The target is a phosphonate transporter from Spirochaetota.

Target sequence: MNFSDLDLFEKLIIASDDDLDAVNFGIIGINNQNNVVIYNKAEEEYSSYHRNSVVGKNLFLDIAPCMNNYMVALKFEERDSFDETIPYVLSFKVKPAPVQLRLIKKDGNGFVLIKKG

Starting antibody Fv, with heavy (HC) and light (LC) chains each numbered sequentially: VH: QVQLVQSGAEVKKPGASVKVSCKASGYNFLVYGISWVRQAPGQGIEWMGWITPRFLNINYAQKVQGRVTMTTDRSTSTAYMDLRSLRSDDTAVYYCARFIAYSLDGLTYDRGMDVWGQGTTVTVSS VL: DVVMTQSPLSLPVTLGQPASISCRSSQSLLHSNGNTYLNWFQQRPGQSPRRLIYKASNRDSGVPDRFSGSGSGTDFTLKISRVEAEDVGFYYCMQSVQSRFTFGGGTKVEIK

Predicted structure:
């Protein structure tokens, strides 16, 4: 599965944990309360957080406050459905990094997908 | 052969708890939600709540909010409904049913309950 | 929560004749995605419920074509074009447009 696939949400829903860990882009899955339920290997390596320290915590309040804003968090709070890719700069570490974020919400399920460059 | 197989009948005293299991087979457990309903003797169907196994989204009926916990175990493809502080008016047949919770290629997103378990009779009496 | 009202509560029918059951909701069942999430279930005596109709008018797999659903907005109808003996039992409508699902009170179909 590729970051720009039109049917990416459908592929993510049916994917095994091993399939999610095999892709080369970050995958964060959040429930309808914005709590992390999916955190793949690519995202662990990129963020240096282990999934065991992240799963069950609020993405925007506890894990990635740099996303707690109009561009990311507000979309998940105010809209029921979207699939949008935006340029973004992540600051999980001391080094800011330009990325593409693909933000998906559908049927009460959320993904924040992270691709370098 | 999609199947939902529920645990056996239970007899409980008021104030106790009951945990009903619903084991799924024949489909990808992570793709569908599990809804729980109950039916008291001679009464209609009352929805109790649903859970989605992949995202663990949960919604409970207002009447049972605070007394019910719904969980899943993806390693055994099993959903659970735990009802606490039982009262005599909790006497009912409890059903699990799966529902299509996502729009997927080749699947019709319908949010209906297409496959049902056989039911679990829970009797609460002193 | 959305209130679902069925009528009639009891429906005596004659074999081979049509039957009609009404379901009314307290608010529209039209979802923002354009689908109407109204479902119909049959429960024969001593059995688990069985889905008949989803999205207001779609018959589920294996459901005889004598069953049909219609309606939109807040008013819905289940029709049986020619009642057979095996159609005896209870019929329920259910909305799944909201996160909390709700059932109608049920309609008992019985042979005169």
């Amino acid at each position: 599965m590729n970051f720009s696939d039109l049917d990416l949400f459908e592929k993510l829903i049916i994917a095994s944990d091993d399939d999610l860990d095999a892709v080369n882009f970050g995958i964060i899955g959040i429930n309808n309360q914005n709590n992390v339920v999916i955190y793949n290997k690519a995202e662990e390596e990129y963020s240096s957080y282990h999934r065991n320290s992240v799963v069950g915590k609020n993405l925007f309040l506890d894990i990635a406050p740099c996303m707690n804003n109009y561009m990311v968090a507000l979309k998940f709070e105010e809209r029921d459905s979207f699939d949008e890719t935006i340029p973004y700069v992540l600051s999980f570490k001391v080094k800011p990094a330009p990325v593409q974020l693909r933000l998906i919400k559908k049927d009460g399920n959320g993904f924040v997908l992270i691709k370098k460059g | 052969q999609v199947q939902l197989v529920q645990s056996g009948a239970e007899v409980k005293k008021p104030g106790a708890s009951v945990k009903v299991s619903c084991k799924a087979s024949g489909y990808n457990f992570l793709v569908y939600g599990i809804s729980w309903v109950r039916q008291a003797p001679g009464q209609g169907i009352e929805w109790m709540g649903w859970i989605t196994p992949r995202f663990l989204n949960i919604n409970y009926a207002q009447k049972v909010q605070g007394r019910v916990t719904m969980t899943t175990d993806r390693s055994t493809s099993t959903a659970y409904m735990d009802l606490r502080s039982l009262r005599s008016d909790d006497t009912a047949v409890y059903y699990c049913a799966r529902f299509i919770a996502y729009s997927l290629d080749g699947l019709t997103y319908d949010r209906g309950m297409d496959v049902w378990g056989q039911g679990t009779t829970v009797t609460v009496s002193s | 929560d959305v209130v679902m009202t069925q009528s009639p509560l009891s429906l005596p029918v004659t074999l081979g004749q049509p039957a009609s059951i009404s379901c009314r909701s307290s608010q529209s069942l039209l979802h923002s995605n354009g689908n109407t999430y109204l479902n119909w279930f049959q429960q024969r005596p001593g059995q688990s419920p069985r889905r008949l109709i989803y999205k207001a008018s779609n018959r589920d797999s294996g459901v005889p074509d004598r069953f049909s659903g219609s309606g939109s907005g807040t008013d819905f109808t289940l029709k049986i074009s020619r009642v057979e003996a095996e159609d005896v039992g209870f019929y329920y409508c259910m909305q799944s447009v909201q996160s909390r699902f709700t059932f109608g009170g049920g309609t008992k179909v019985e042979i005169k």

All structures here are modeled rather than measured, so read every effect on binding as a prediction.

Problem: The starting design has no reliable placement on the target, so HC Leu104 in CDR-H3 has no contacts to assign. What does HC L104I do?

Solution: It is expected to help, and this design becomes the parent sequence. Ile104 rests against target Glu10. Branching nearer the backbone may help settle the loop on the target helix.

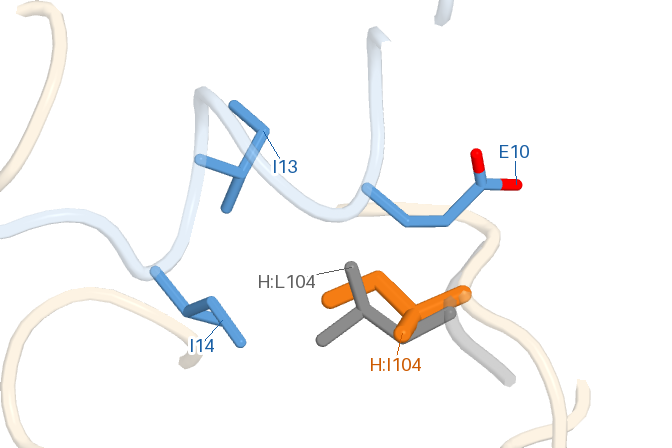
HC L104I is shown with the old side chain in gray, the new one in orange, and target Glu10, Ile13 and Ile14 in blue. The close-ups each come from a single predicted structure, whose polar contacts are dashed; only those that persist from model to model count as bonds in the text.

Problem: HC Val31 in CDR-H1 touches target Ile14, while HC Asp105 in CDR-H3 lies near the similarly charged target Glu10. How does V31I/D105P fare?

Solution: Predicted affinity is essentially unchanged, so the parent sequence stays. Ile31 reaches target Ile13 and Ile14, Pro105 meets Glu10, and HC Asn28 gains a hydrogen bond to the Ile14 backbone. However, HC Ile104 loses Glu10, so gains and losses may cancel.

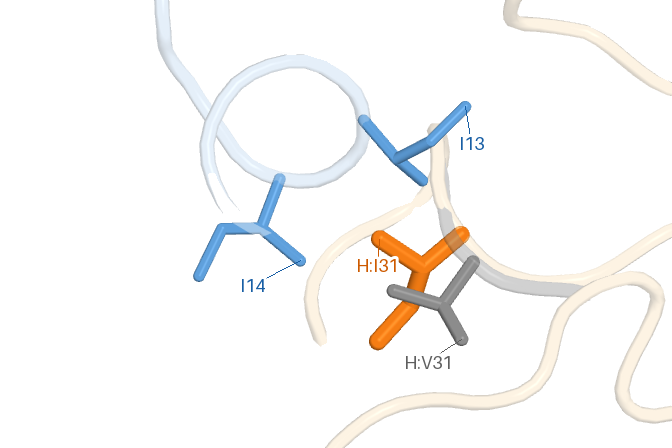
HC V31I appears beside target Ile13 and Ile14.

Problem: HC Asn57 in CDR-H2 sits against target Asn31 and Asn32, hydrogen bonding to Asn109 and the backbones of Asn32 and Gly108. What follows from N57H?

Solution: The predicted effect is strongly negative, and the change is dropped. The antibody can no longer be placed reliably. Histidine is polar, but its ring probably cannot reproduce the amide's hydrogen bond geometry.

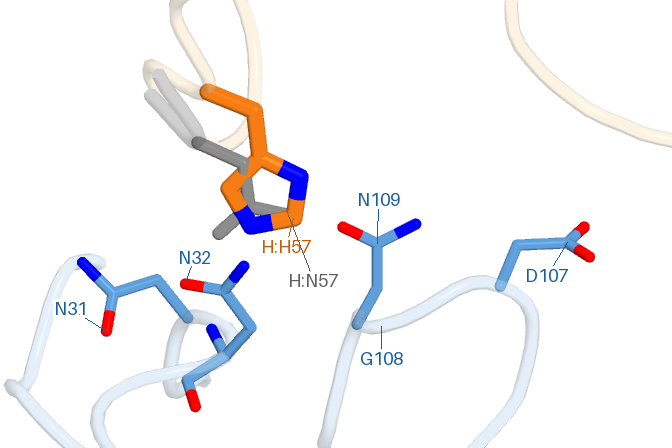
HC N57H is drawn with target Asn31, Asn32, Asp107, Gly108 and Asn109.

Problem: HC N57G removes the same side chain from between the target's Asn32 and Gly108 loops. What is the result?

Solution: Predicted affinity is much lower, so Asn57 remains. No dependable binding arrangement emerges. Since glycine adds no bulk, the lost hydrogen bonds or a looser loop are likelier causes than crowding.

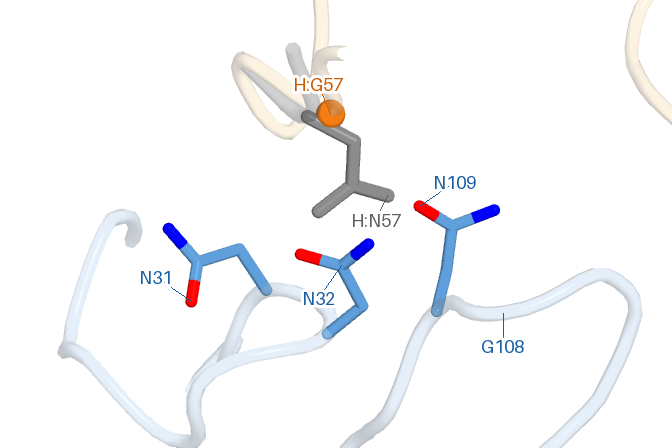
Target Asn31, Asn32, Gly108 and Asn109 accompany HC N57G.

Problem: HC Phe55 in CDR-H2 contacts target Ile13, Ile30, Val37, Asn109 and Phe111, while HC Asn57 bonds to the neighboring target loops. What happens with F55Y/N57G?

Solution: The pair is expected to hurt greatly and is not kept. The modeled complex is too uncertain to give contacts. N57G alone already carries a large penalty, so this design says little about tyrosine.

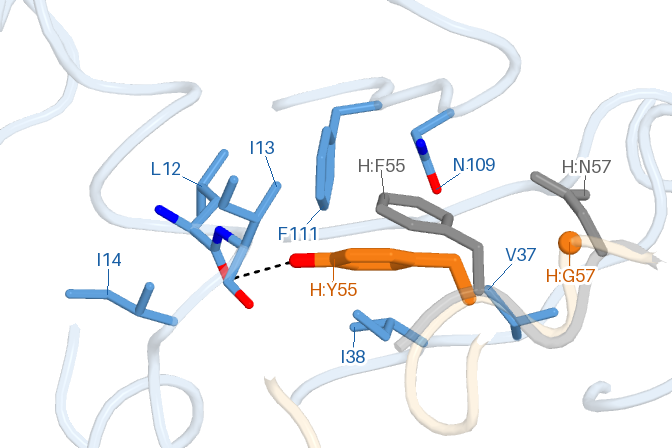
HC F55Y/N57G is shown with target Leu12, Ile13, Ile14, Val37, Ile38, Asn109 and Phe111.

Problem: HC N57I puts a branched hydrocarbon where the amide bonds to target Asn32, Gly108 and Asn109. How does it compare with the parent sequence?

Solution: Its predicted affinity is far lower, and it is set aside. Again the antibody lacks a clear placement. Isoleucine is close to asparagine in size, suggesting that filling this space cannot replace polar bonding.

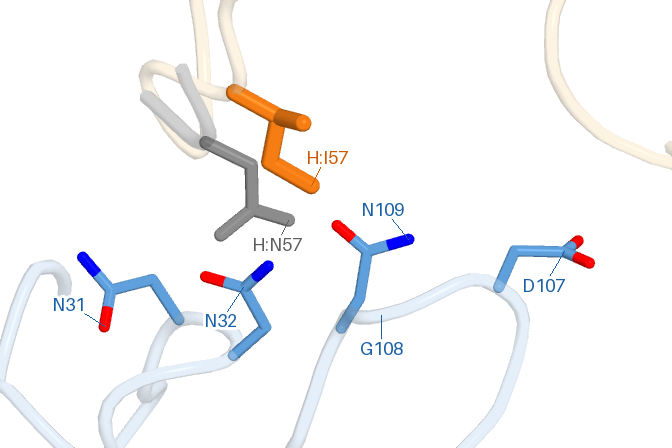
HC N57I appears with target Asn31, Asn32, Asp107, Gly108 and Asn109.

Problem: HC Asp105 still sits close to target Glu10. What is the effect of reversing its charge with D105K?

Solution: The predicted effect is positive, and D105K joins the parent sequence. Lys105 makes a backbone hydrogen bond with Glu10. No salt bridge appears, so the likely benefit is that bond together with relief of charge repulsion. Proline also removes the charge, but in the earlier pair the lost HC Ile104 contact may offset that relief.

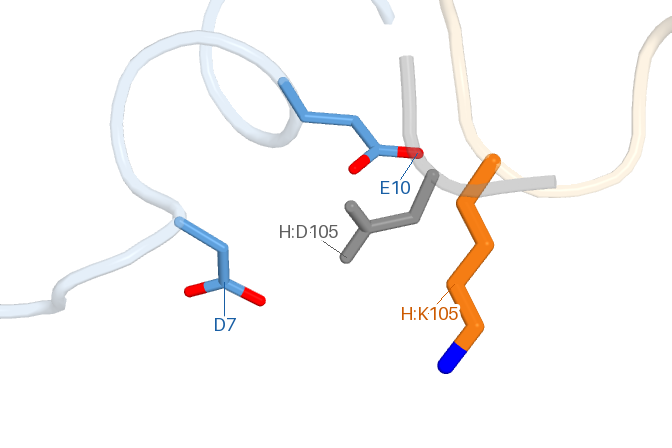
HC D105K is drawn with target Asp7 and Glu10.

Problem: HC Phe55 lies on the largely nonpolar target patch that includes Ile13, Ile30, Val37 and Phe111. What does F55Y do alone?

Solution: It is expected to hurt substantially, and the parent sequence keeps phenylalanine. The model yields no trustworthy complex. The added hydroxyl may crowd the patch or be buried without a hydrogen bond partner.

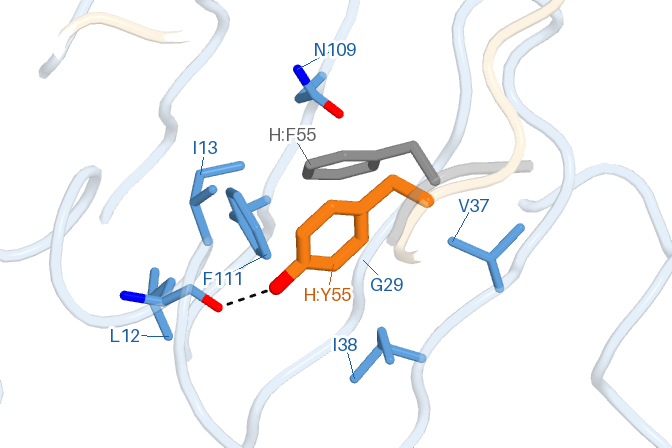
HC F55Y is shown among target Leu12, Ile13, Gly29, Val37, Ile38, Asn109 and Phe111.

Problem: In the current parent sequence, HC Asn28 in CDR-H1 hydrogen bonds to the backbone of target Ile14. How does the similarly shaped side chain of N28D fare?

Solution: Predicted affinity is lower, so Asn28 stays. Asp28 has no persistent contact with the target, and HC Lys105 loses its backbone bond with Glu10. Asparagine probably donates a hydrogen bond to a carbonyl here, which charged aspartate cannot do.

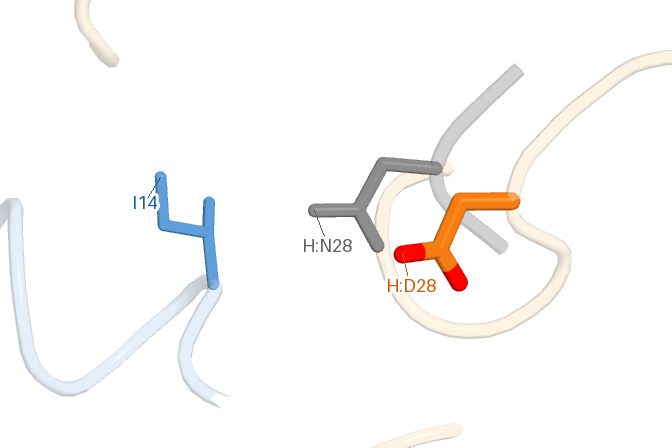
HC N28D appears with target Ile14.

Problem: In CDR-H3, HC Tyr102 leans on target Ile13 and Asn109, and HC Ser103 grazes target Lys106 and Asp107. What comes of Y102R/S103A?

Solution: The predicted effect is large and negative, and neither change is retained. No convincing bound orientation remains. Trading aromatic packing for a charge beside Ile13 is a plausible cause, but the two changes are not tested separately.

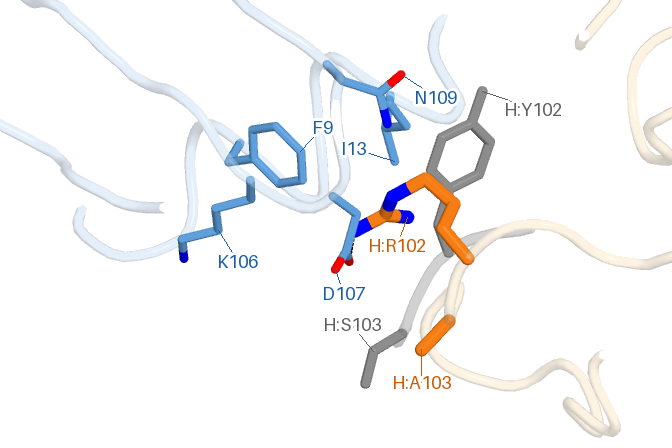
HC Y102R/S103A is drawn with target Phe9, Ile13, Lys106, Asp107 and Asn109.

Problem: HC Leu30 in CDR-H1 makes only light contact with target Ile13 and Ala15. What does L30F do?

Solution: Predicted affinity is higher, and L30F is carried forward. Phe30 brushes target Ile13, Ile14, Ala15 and Ser16. The broader ring may cover the end of the helix better, though such faint contacts do not fully explain the gain.

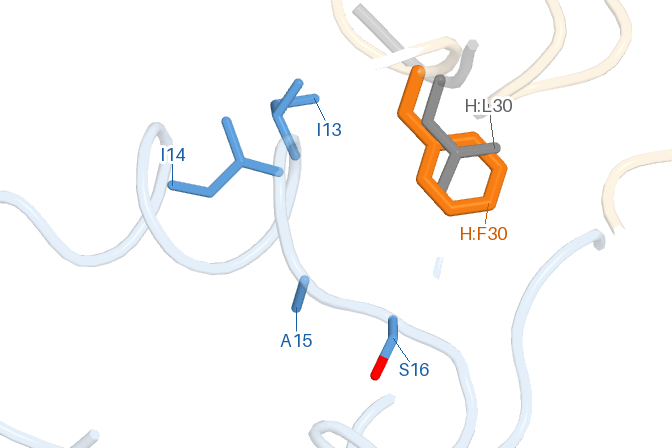
Target Ile13, Ile14, Ala15 and Ser16 are shown with HC L30F.

Problem: HC Phe55 now touches target Ile13, Ile30, Asn109 and Phe111. What happens when F55L replaces its ring with an aliphatic side chain?

Solution: This change is expected to help and enters the parent sequence. Leu55 keeps Asn109 and Phe111 but exchanges Ile13 and Ile30 for target Gly29, Val37 and Ile38. HC Asn57 also regains contact with target Asn31 and its bond to the Gly108 backbone. Set beside the tyrosine result, this suggests that a compact, nonpolar side chain best suits these strands.

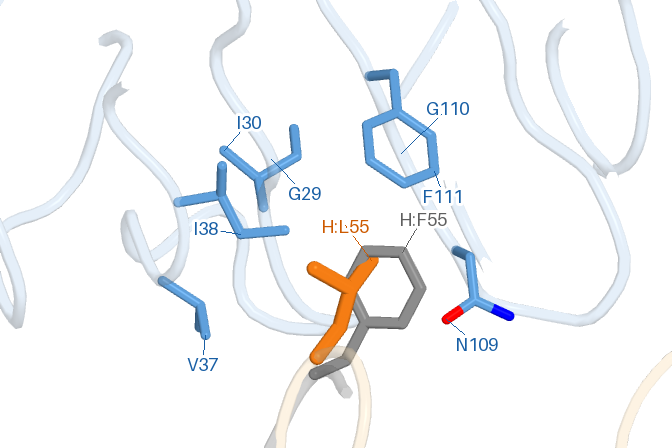
HC F55L appears among target Gly29, Ile30, Val37, Ile38, Asn109, Gly110 and Phe111.

Problem: With HC Leu55 nearby, HC Asn57 contacts target Asn31 and Asn32 and bonds to the Asn32 and Gly108 backbones. How does N57H fare in this setting?

Solution: The predicted effect is negative, and the parent sequence stands. This time the complex holds a defined arrangement, with His57 bonding to Asn32 and touching Asn32 and Gly108. The bonds to the target backbone are missing, which probably accounts for the cost.

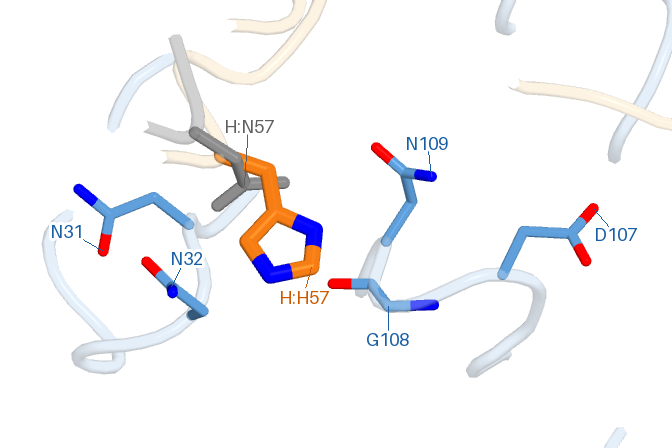
HC N57H is shown with target Asn31, Asn32, Asp107, Gly108 and Asn109.

Problem: HC Arg54 in CDR-H2 touches target Ile13, bonds to the Ala15 backbone and forms a salt bridge with Asp17. HC Ser103 now makes backbone hydrogen bonds with target Lys106 and Asp107. What does R54K/S103D do?

Solution: Together they give higher predicted affinity, and both are kept. Lys54 gives up the salt bridge, but bonds to the backbones of target Leu12, Ile13 and Ala15 and lies against Ile13 and Ile38. Asp103 only skims target Glu10, Lys106 and Asp107, while HC Ile104 gains contact with target Ile14. Lysine may cap exposed carbonyls at the end of the helix, although neither change can be credited alone.

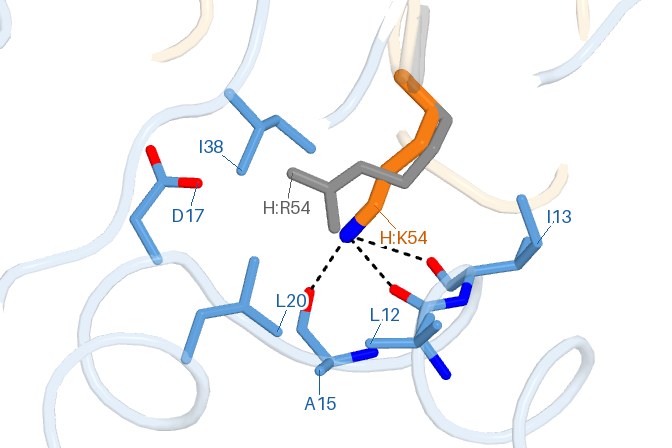
HC R54K is drawn with target Leu12, Ile13, Ala15, Asp17, Leu20 and Ile38.

The best design overall carries HC L30F/R54K/F55L/S103D/L104I/D105K with the LC unchanged. Its predicted affinity is far higher than that of the starting design, and its interface is modeled with confidence.

Final sequence: VH: QVQLVQSGAEVKKPGASVKVSCKASGYNFFVYGISWVRQAPGQGIEWMGWITPKLLNINYAQKVQGRVTMTTDRSTSTAYMDLRSLRSDDTAVYYCARFIAYDIKGLTYDRGMDVWGQGTTVTVSS VL: DVVMTQSPLSLPVTLGQPASISCRSSQSLLHSNGNTYLNWFQQRPGQSPRRLIYKASNRDSGVPDRFSGSGSGTDFTLKISRVEAEDVGFYYCMQSVQSRFTFGGGTKVEIK

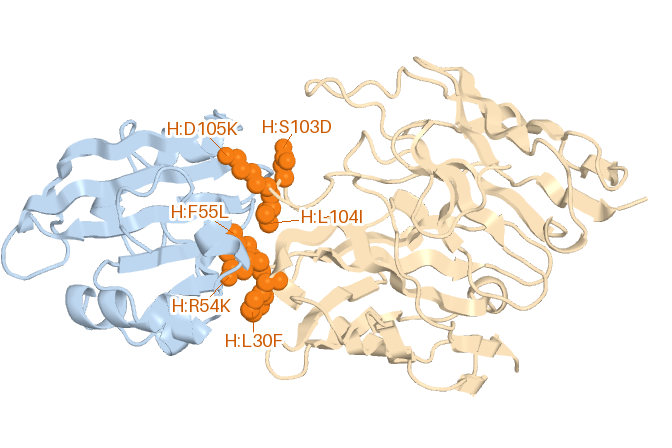
The whole final complex shows the target in pale blue, the antibody in pale orange, and side chains that differ from the start as orange spheres.

Against this target, the predictions favor an HC interface that combines nonpolar packing with hydrogen bonds to the target backbone. In CDR-H2, they favor a compact hydrophobic residue, Leu55, against target Val37, Ile38 and Phe111, with HC Leu56 also on Val37. HC Asn57 supplies the amide that links the target loops at Asn32, Gly108 and Asn109. HC Lys54, tested only alongside Asp103, offers a donor to the backbone around target Ile13, while HC framework Arg74 pairs with target Asp17.

Along the target helix bearing Glu10, Ile13 and Ile14, the favored design places nonpolar or aromatic side chains at HC Val31, Tyr102 and Ile104, with Phe30 at the edge. It also has a hydrogen bond donor at HC Asn28 and a positive residue, HC Lys105, near Glu10.

The predictions argue against aspartate at HC 28 or 105, tyrosine at HC 55, histidine, glycine or isoleucine at HC 57, and the HC Y102R/S103A pair.